Researcher: How does an antibody grip a surface where hydrophobic side chains lie among charges and exposed backbone? It has to cover the greasy parts without leaving polar groups unpaired. The target is a DUF2913 family protein from Providencia.

Its sequence is: MTSKLKSRLEYLWRSCCCDIASQSDLFRLTYATELLKDLGWDSVVLSDDRWQKMIAKKPRVTATPTFYVTASALTTGFSDDGKQIDSVEFWVLGDKAQFSEVIKQHHLQGEFDDSLPRYHLLPL

The starting antibody Fv is: VH: QVQLVQSGAEVKKPGASVKVSCKGSGYNFILFVMHWVRQAPGQRLEWIGEIDPNKGEIKYNQKFKGRVTLTVDISASTAYMELSSLRSEDTAVYYCARSMILDRYYLDIWGQGTLVTVSS VL: DVVMTQSPLSLPVTPGEPASISCRSSQSLLHSNGNNRLNWYLQKPGQSPQLLIYGASNLESGVPDRFSGSGSGTDFTLKISRVEAEDVGVYYCMQYLQLPLTFGQGTKVEIK

Predicted structure:
Amino acid sequence: MTSKLKSRLEYLWRSCCCDIASQSDLFRLTYATELLKDLGWDSVVLSDDRWQKMIAKKPRVTATPTFYVTASALTTGFSDDGKQIDSVEFWVLGDKAQFSEVIKQHHLQGEFDDSLPRYHLLPL
Amino acid sequence: QVQLVQSGAEVKKPGASVKVSCKGSGYNFILFVMHWVRQAPGQRLEWIGEIDPNKGEIKYNQKFKGRVTLTVDISASTAYMELSSLRSEDTAVYYCARSMILDRYYLDIWGQGTLVTVSS
Amino acid sequence: DVVMTQSPLSLPVTPGEPASISCRSSQSLLHSNGNNRLNWYLQKPGQSPQLLIYGASNLESGVPDRFSGSGSGTDFTLKISRVEAEDVGVYYCMQYLQLPLTFGQGTKVEIK
């Protein structure tokens, strides 16, 4: 409880400083993912091979909502100064509305596929 | 060819400071957290701390807090670890290692190591 | 801090034979999502550590499939089905459930 409260207070403090909008896209993404972790999500970075295997097995949500991304997607999606320069695909096993809202709160944009739990983080 | 290339060996006297550099190449530096780990002769690997160049966030192993300073120069793709008030027990090989953001503790690539010898 | 204890600390092997290394943590490494926060590394003579297995049981890319990891909670095992000469070195487990990251003592695997 104390650790959760500390993390939530730190996030709220940083958000209230209103500095987030002036930061790079990558900075905002990492803060969005930290909020998701505070809300109970886990994050997993996969190789392309592990990504294909994960999709093929149609993974299920077990105890903790989880989002997945490839190292290659992050590499191609962001420039050396943290600007988003290409779309980044996430596989999202959890509350899709919550995932989308947290991304939006950090001044990023994206959309889910109609039928798959695939989220496309899009350059602004 | 992703690489972490560290500065050369150092010999120091007790009470001095040492600053080890770790230059990353072949990858986007700000996508990775840089970790520092040391190994004294015959001892375990020991985590010193980490620095996230994207967020500027630093975390130290409490054992070293107050004596270690982690910094980065993003334009040079280089991380630095400075250890002050050196003692003979600080004699060790010091490694940098990276982990991708969002998966901070997956230390996939390590530098070659820097031997720091502390002797009077 | 989470204490990591490896056994054996020294493991002489004959090439072609299996090897098994144990790692025990002072507290459960099982995350609420069902994943264990445990990695295995090999440090070959004169080299820096290299990642072999992440999340207790997942082989890192490029690691031969003679390596496998298993276990959960506080007890973990690294197995080599058939040891080759290139497998000599010191094997470390590392926990990453909480900071500071902590390593086992190492298990030195050598040809007898």

Modeller: Every structure and change in binding here comes from prediction, not measurement. H: and L: mark the heavy and light chains, each numbered sequentially. Residues without a prefix belong to the target. Each round modifies the reference, the best design so far.

Researcher: What does H:p.Phe32Tyr do in CDR-H1?

Modeller: The phenylalanine has no lasting contact with the target, and the mutant comes out level in the prediction. Tyrosine makes none either, so its hydroxyl probably finds no target partner. Phenylalanine stays.

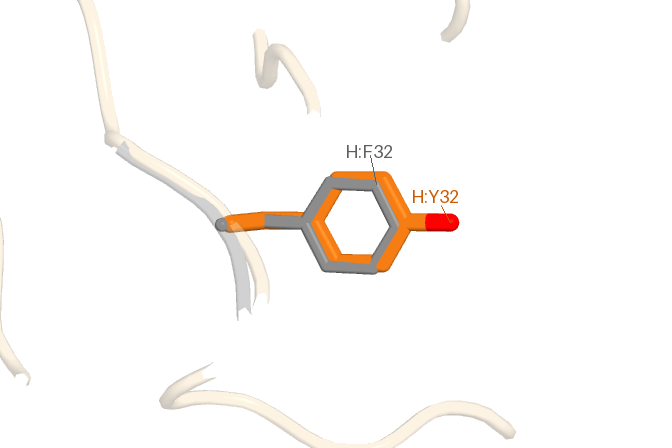
H:p.Phe32Tyr appears with the old side chain gray and the new orange; target residues, blue in close-ups, are too distant to be drawn here. Each close-up shows one of several predicted models, with close polar atoms joined by dashes; the discussion ignores those that don't recur across predictions.

Researcher: What about combining H:p.Asn28Arg, H:p.Arg104Asn, L:p.Ser32Trp and L:p.Leu59Trp?

Modeller: H:Asn28 hydrogen-bonds to the backbone of Phe78 and Ser79, L:Ser32 to Thr64, and the backbone of L:Leu59 to Arg50, while H:Arg104 has no consistent partner. The prediction is about even, so none is kept. H:Arg28 bonds to the Thr75 and Phe78 backbone and pairs with Asp80, H:Asn104 only grazes the target, and L:Trp59 retains the backbone bond. L:Trp32 trades Thr64 for Leu39 and Gly40. Gains and losses may cancel.

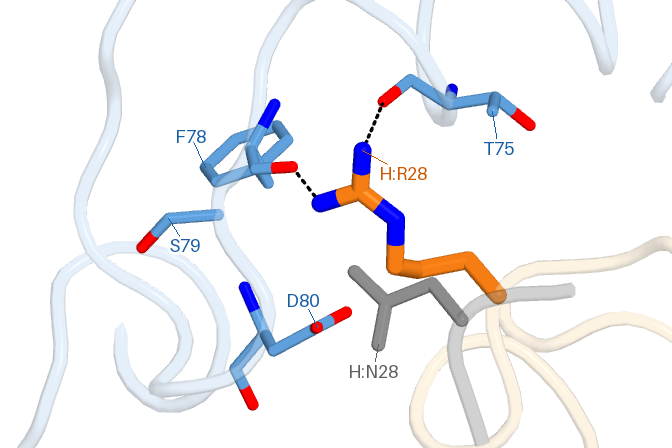
H:p.Asn28Arg is shown with target Thr75, Phe78, Ser79 and Asp80.

Researcher: And H:p.Lys55Arg, in CDR-H2?

Modeller: Lysine rests against Thr30 and Tyr31 on a target helix. Arginine comes out ahead in the prediction and enters the reference. It keeps those contacts, reaches Phe27 and forms a salt bridge with Glu34. Its longer reach and flat, charged tip probably let it pack and pair at once.

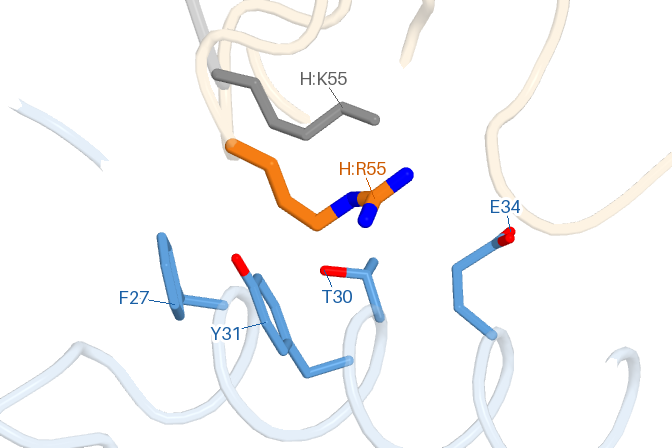
H:p.Lys55Arg is shown with target Phe27, Thr30, Tyr31 and Glu34.

Researcher: How does H:p.Met100Gln fare in CDR-H3?

Modeller: Methionine lies against Val45, Ala71 and Leu74. The designs roughly tie in the prediction, and methionine remains. Glutamine touches only Val45, but H:Asp103 gains a hydrogen bond to that residue's backbone, perhaps offsetting the lost packing.

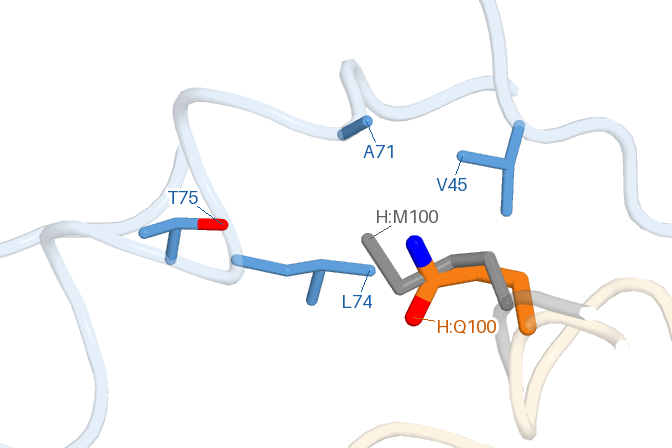
H:p.Met100Gln is shown with target Val45, Ala71, Leu74 and Thr75.

Researcher: Further along that loop, what about H:p.Arg104His?

Modeller: In the current reference, arginine hydrogen-bonds to the Val45 backbone. The prediction puts histidine ahead, so it is kept. It has no stable target contact itself, though L:Asn58 gains a hydrogen bond to Arg50. The benefit may be indirect.

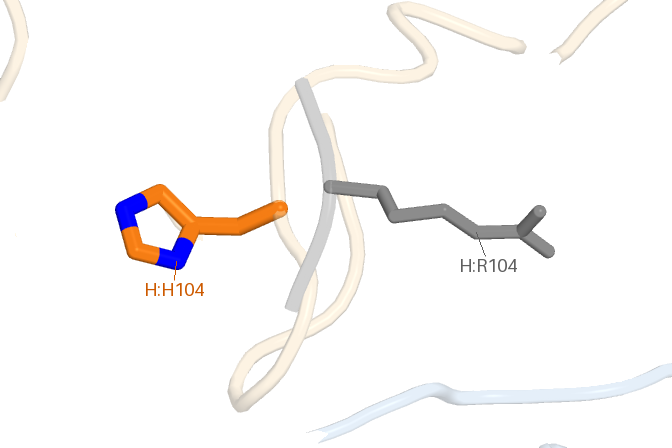
H:p.Arg104His is shown with the old binder overlaid on the new pose and no target residue near enough to draw.

Researcher: What happens with H:p.Ile101Pro?

Modeller: This CDR-H3 isoleucine sits against Leu26 and Thr30. Proline falls far behind in the prediction and is dropped. The antibody can no longer be placed reliably on the target. Proline's ring may distort the loop as well as removing packing.

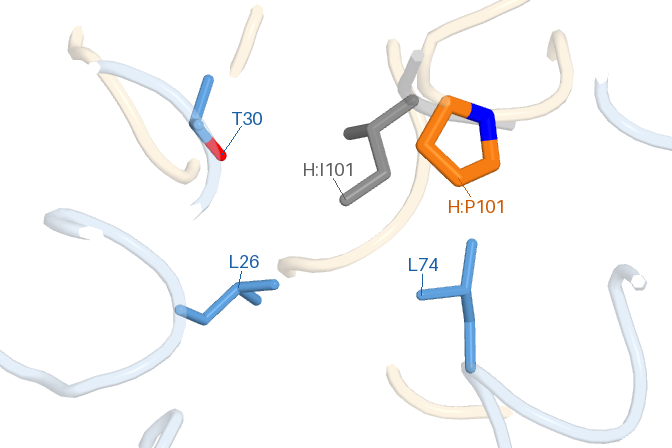
H:p.Ile101Pro is shown with target Leu26, Thr30 and Leu74.

Researcher: And H:p.Leu31Ile, in CDR-H1?

Modeller: Leucine touches Leu26 in this reference. Its isomer comes out far behind in the prediction, so leucine stays. Isoleucine meets Leu26, Leu74 and Thr75, so the contacts don't explain the loss. Branching next to the backbone might strain the loop.

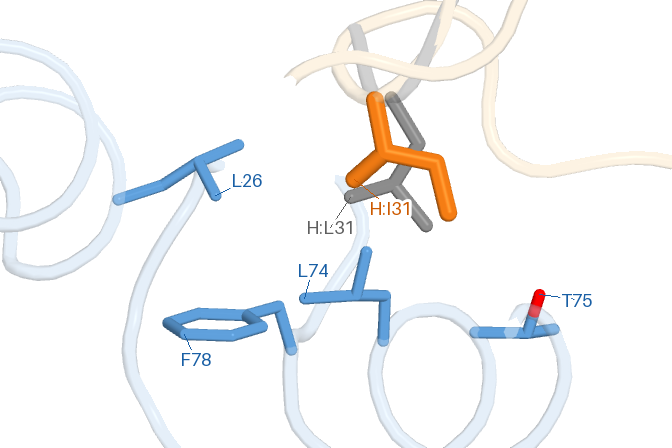
H:p.Leu31Ile is shown with target Leu26, Leu74, Thr75 and Phe78.

Researcher: What comes of H:p.Asn28Leu, H:p.Asp103Pro, L:p.Arg37Lys and L:p.Asn58Val together?

Modeller: H:Asn28 bonds to the Phe78 and Ser79 backbone, H:Asp103 touches Val45, L:Arg37 pairs with Asp42, and L:Asn58 bonds to Arg50. This round lands far behind in the prediction and is discarded. The antibody shifts. H:Leu28 rests on Ser79 and Asp80, and L:Val58 on Arg50, both without hydrogen bonds. H:Pro103 just brushes Ser43, while L:Lys37 keeps the salt bridge. Lost hydrogen bonds may matter, but no single mutation can be blamed.

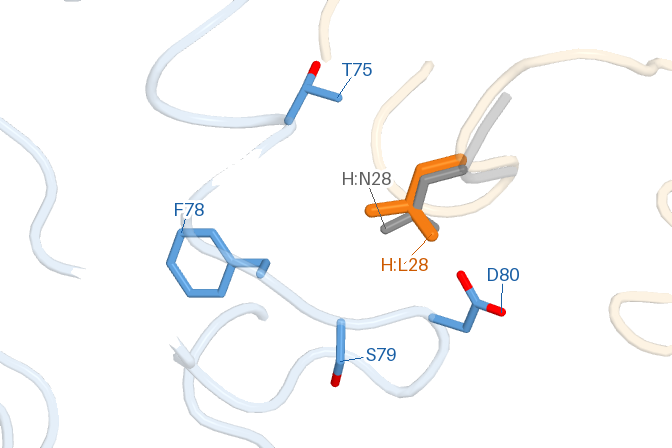
H:p.Asn28Leu is shown with target Thr75, Phe78, Ser79 and Asp80.

Researcher: How about H:p.Asn54Leu, in CDR-H2?

Modeller: Asparagine touches Leu26 and hydrogen-bonds to Thr30. Leucine comes out level in the prediction, leaving the reference unchanged. It lies against Leu26 and Phe27, and H:Leu31 picks up Leu74, so hydrophobic contact plausibly compensates for the missing bond.

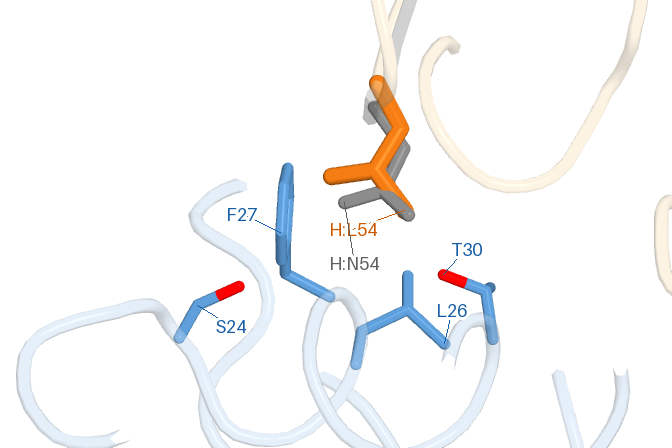
H:p.Asn54Leu is shown with target Ser24, Leu26, Phe27 and Thr30.

Researcher: What does H:p.Asp103Val do?

Modeller: This CDR-H3 aspartate leans on Val45, in a target strand. The prediction places valine far behind, and it is dropped. It still touches Val45, so contacts offer no explanation. The loop may prefer a polar side chain here, or one unbranched near the backbone.

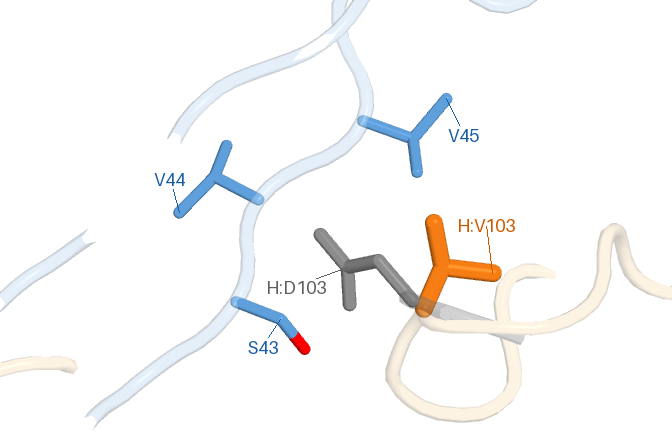
H:p.Asp103Val is shown with target Ser43, Val44 and Val45.

Researcher: And L:p.Asn58Arg, in CDR-L2?

Modeller: Asparagine lies against Arg50 and hydrogen-bonds to it. The mutant comes out behind in the prediction, so asparagine stays. The new arginine finds no lasting partner, possibly because Arg50 repels it. Other light-chain contacts rearrange, with L:Ser32 losing a bond to Thr64.

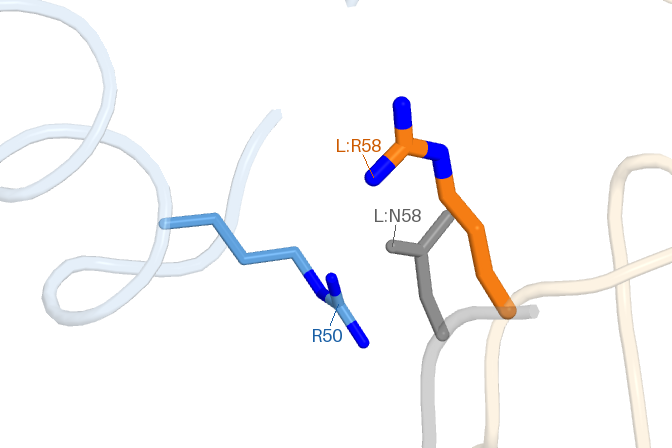
L:p.Asn58Arg is shown with target Arg50.

Researcher: What about H:p.Ile30Leu, H:p.Glu57Lys, H:p.Asp103Asn and L:p.Asn33Ser together?

Modeller: H:Ile30 touches Leu26, Asp80 and Asp81, H:Glu57 has no regular partner, and H:Asp103 meets Val45. L:Asn33 bonds to Asp42 and touches Thr64. The combination comes out ahead in the prediction and becomes the reference. H:Lys57 forms a salt bridge with Glu34, H:Leu30 retains only Asp81, H:Asn103 stays on Val45, and the L:Ser33 backbone bonds to Thr64. A less negative antibody may suit Glu34 and Asp42, though no mutation's share is isolated.

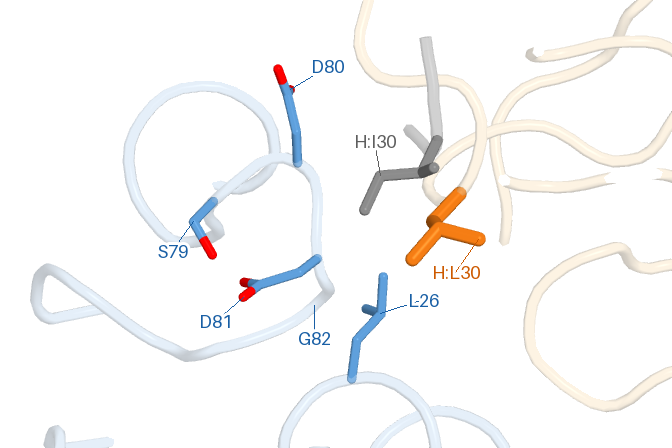
H:p.Ile30Leu is shown with target Leu26, Ser79, Asp80, Asp81 and Gly82.

Researcher: And H:p.Leu30Ile, H:p.Met100Asn, L:p.Ser33Asn and L:p.Arg37Tyr?

Modeller: H:Leu30 touches Asp81, H:Met100 covers Ala71 and Leu74, L:Ser33 holds Thr64, and L:Arg37 pairs with Asp42. In the prediction this set comes out behind, so the reference stands. In a shifted pose, H:Ile30 regains Leu26 and Asp80, H:Asn100 meets Val45 instead, and L:Asn33 adds Gly40. L:Tyr37 has no settled contact, and H:His104 loses the bonds it makes to Asp42 and Ser43 in the reference. Depriving Asp42 of partners is one plausible cause.

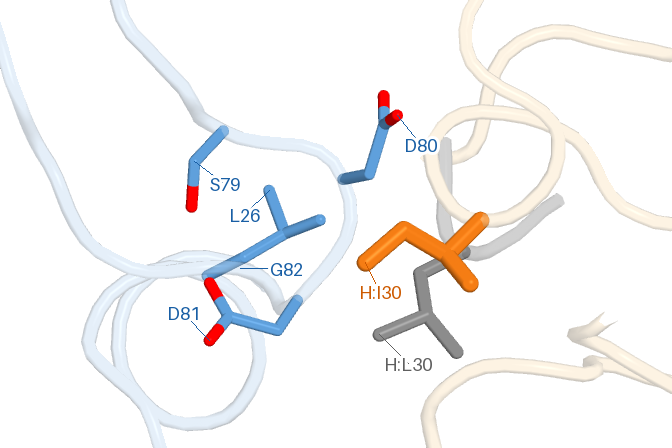
H:p.Leu30Ile is shown with target Leu26, Ser79, Asp80, Asp81 and Gly82.

Researcher: How do H:p.Leu30Tyr, H:p.Leu31Trp, H:p.Lys57Asp and H:p.Leu102Ile fare together?

Modeller: H:Leu30 touches Asp81, and H:Leu31 nestles among Leu26, Leu74 and Phe78. H:Lys57 pairs with Glu34, while H:Leu102 meets Thr33 and bonds through its backbone to Ser43. The set comes out far behind in the prediction and is discarded. No trustworthy arrangement emerges, so new contacts are unknown. Crowding by the aromatic rings or repulsion from Glu34 could contribute.

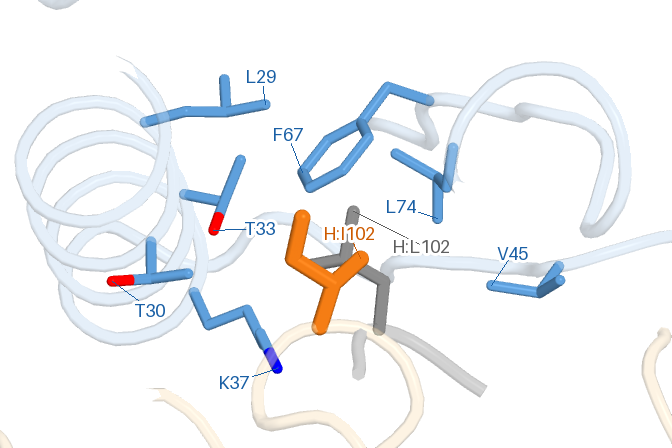
H:p.Leu102Ile is shown with target residues including Thr33, Val45, Phe67 and Leu74.

Researcher: Which design is best overall?

Modeller: It carries H:p.Ile30Leu, H:p.Lys55Arg, H:p.Glu57Lys, H:p.Asp103Asn, H:p.Arg104His and L:p.Asn33Ser. It comes out far ahead of the start in the prediction, with a confidently modelled interface.

Its sequence is: VH: QVQLVQSGAEVKKPGASVKVSCKGSGYNFLLFVMHWVRQAPGQRLEWIGEIDPNRGKIKYNQKFKGRVTLTVDISASTAYMELSSLRSEDTAVYYCARSMILNHYYLDIWGQGTLVTVSS VL: DVVMTQSPLSLPVTPGEPASISCRSSQSLLHSSGNNRLNWYLQKPGQSPQLLIYGASNLESGVPDRFSGSGSGTDFTLKISRVEAEDVGVYYCMQYLQLPLTFGQGTKVEIK

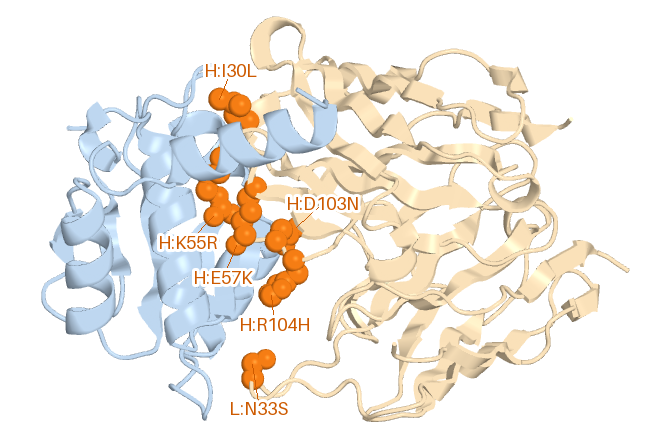
The whole complex shows the target in pale blue, the antibody in pale orange and the mutated side chains as orange spheres.

Researcher: So what does this target want from a binder?

Modeller: The predictions favor positive charge facing Glu34, most clearly H:Arg55, with H:Lys57 supported only in combination. They favor aliphatic packing from H:Leu31 and H:Ile101, alongside H:Leu102, and histidine over arginine at H:104. Polar partners complete the favored interface: H:Asn28 for the target's loop backbone, L:Arg37 for Asp42, L:Ser32 and L:Ser33 for Thr64, and L:Tyr54 and L:Asn58 for Arg50. Glutamine at H:100 and leucine at H:54 are tolerated.

The predictions argue against proline at H:101, isoleucine at H:31, valine at H:103 and arginine at L:58. Even a conservative mutation that adds contacts can weaken predicted binding.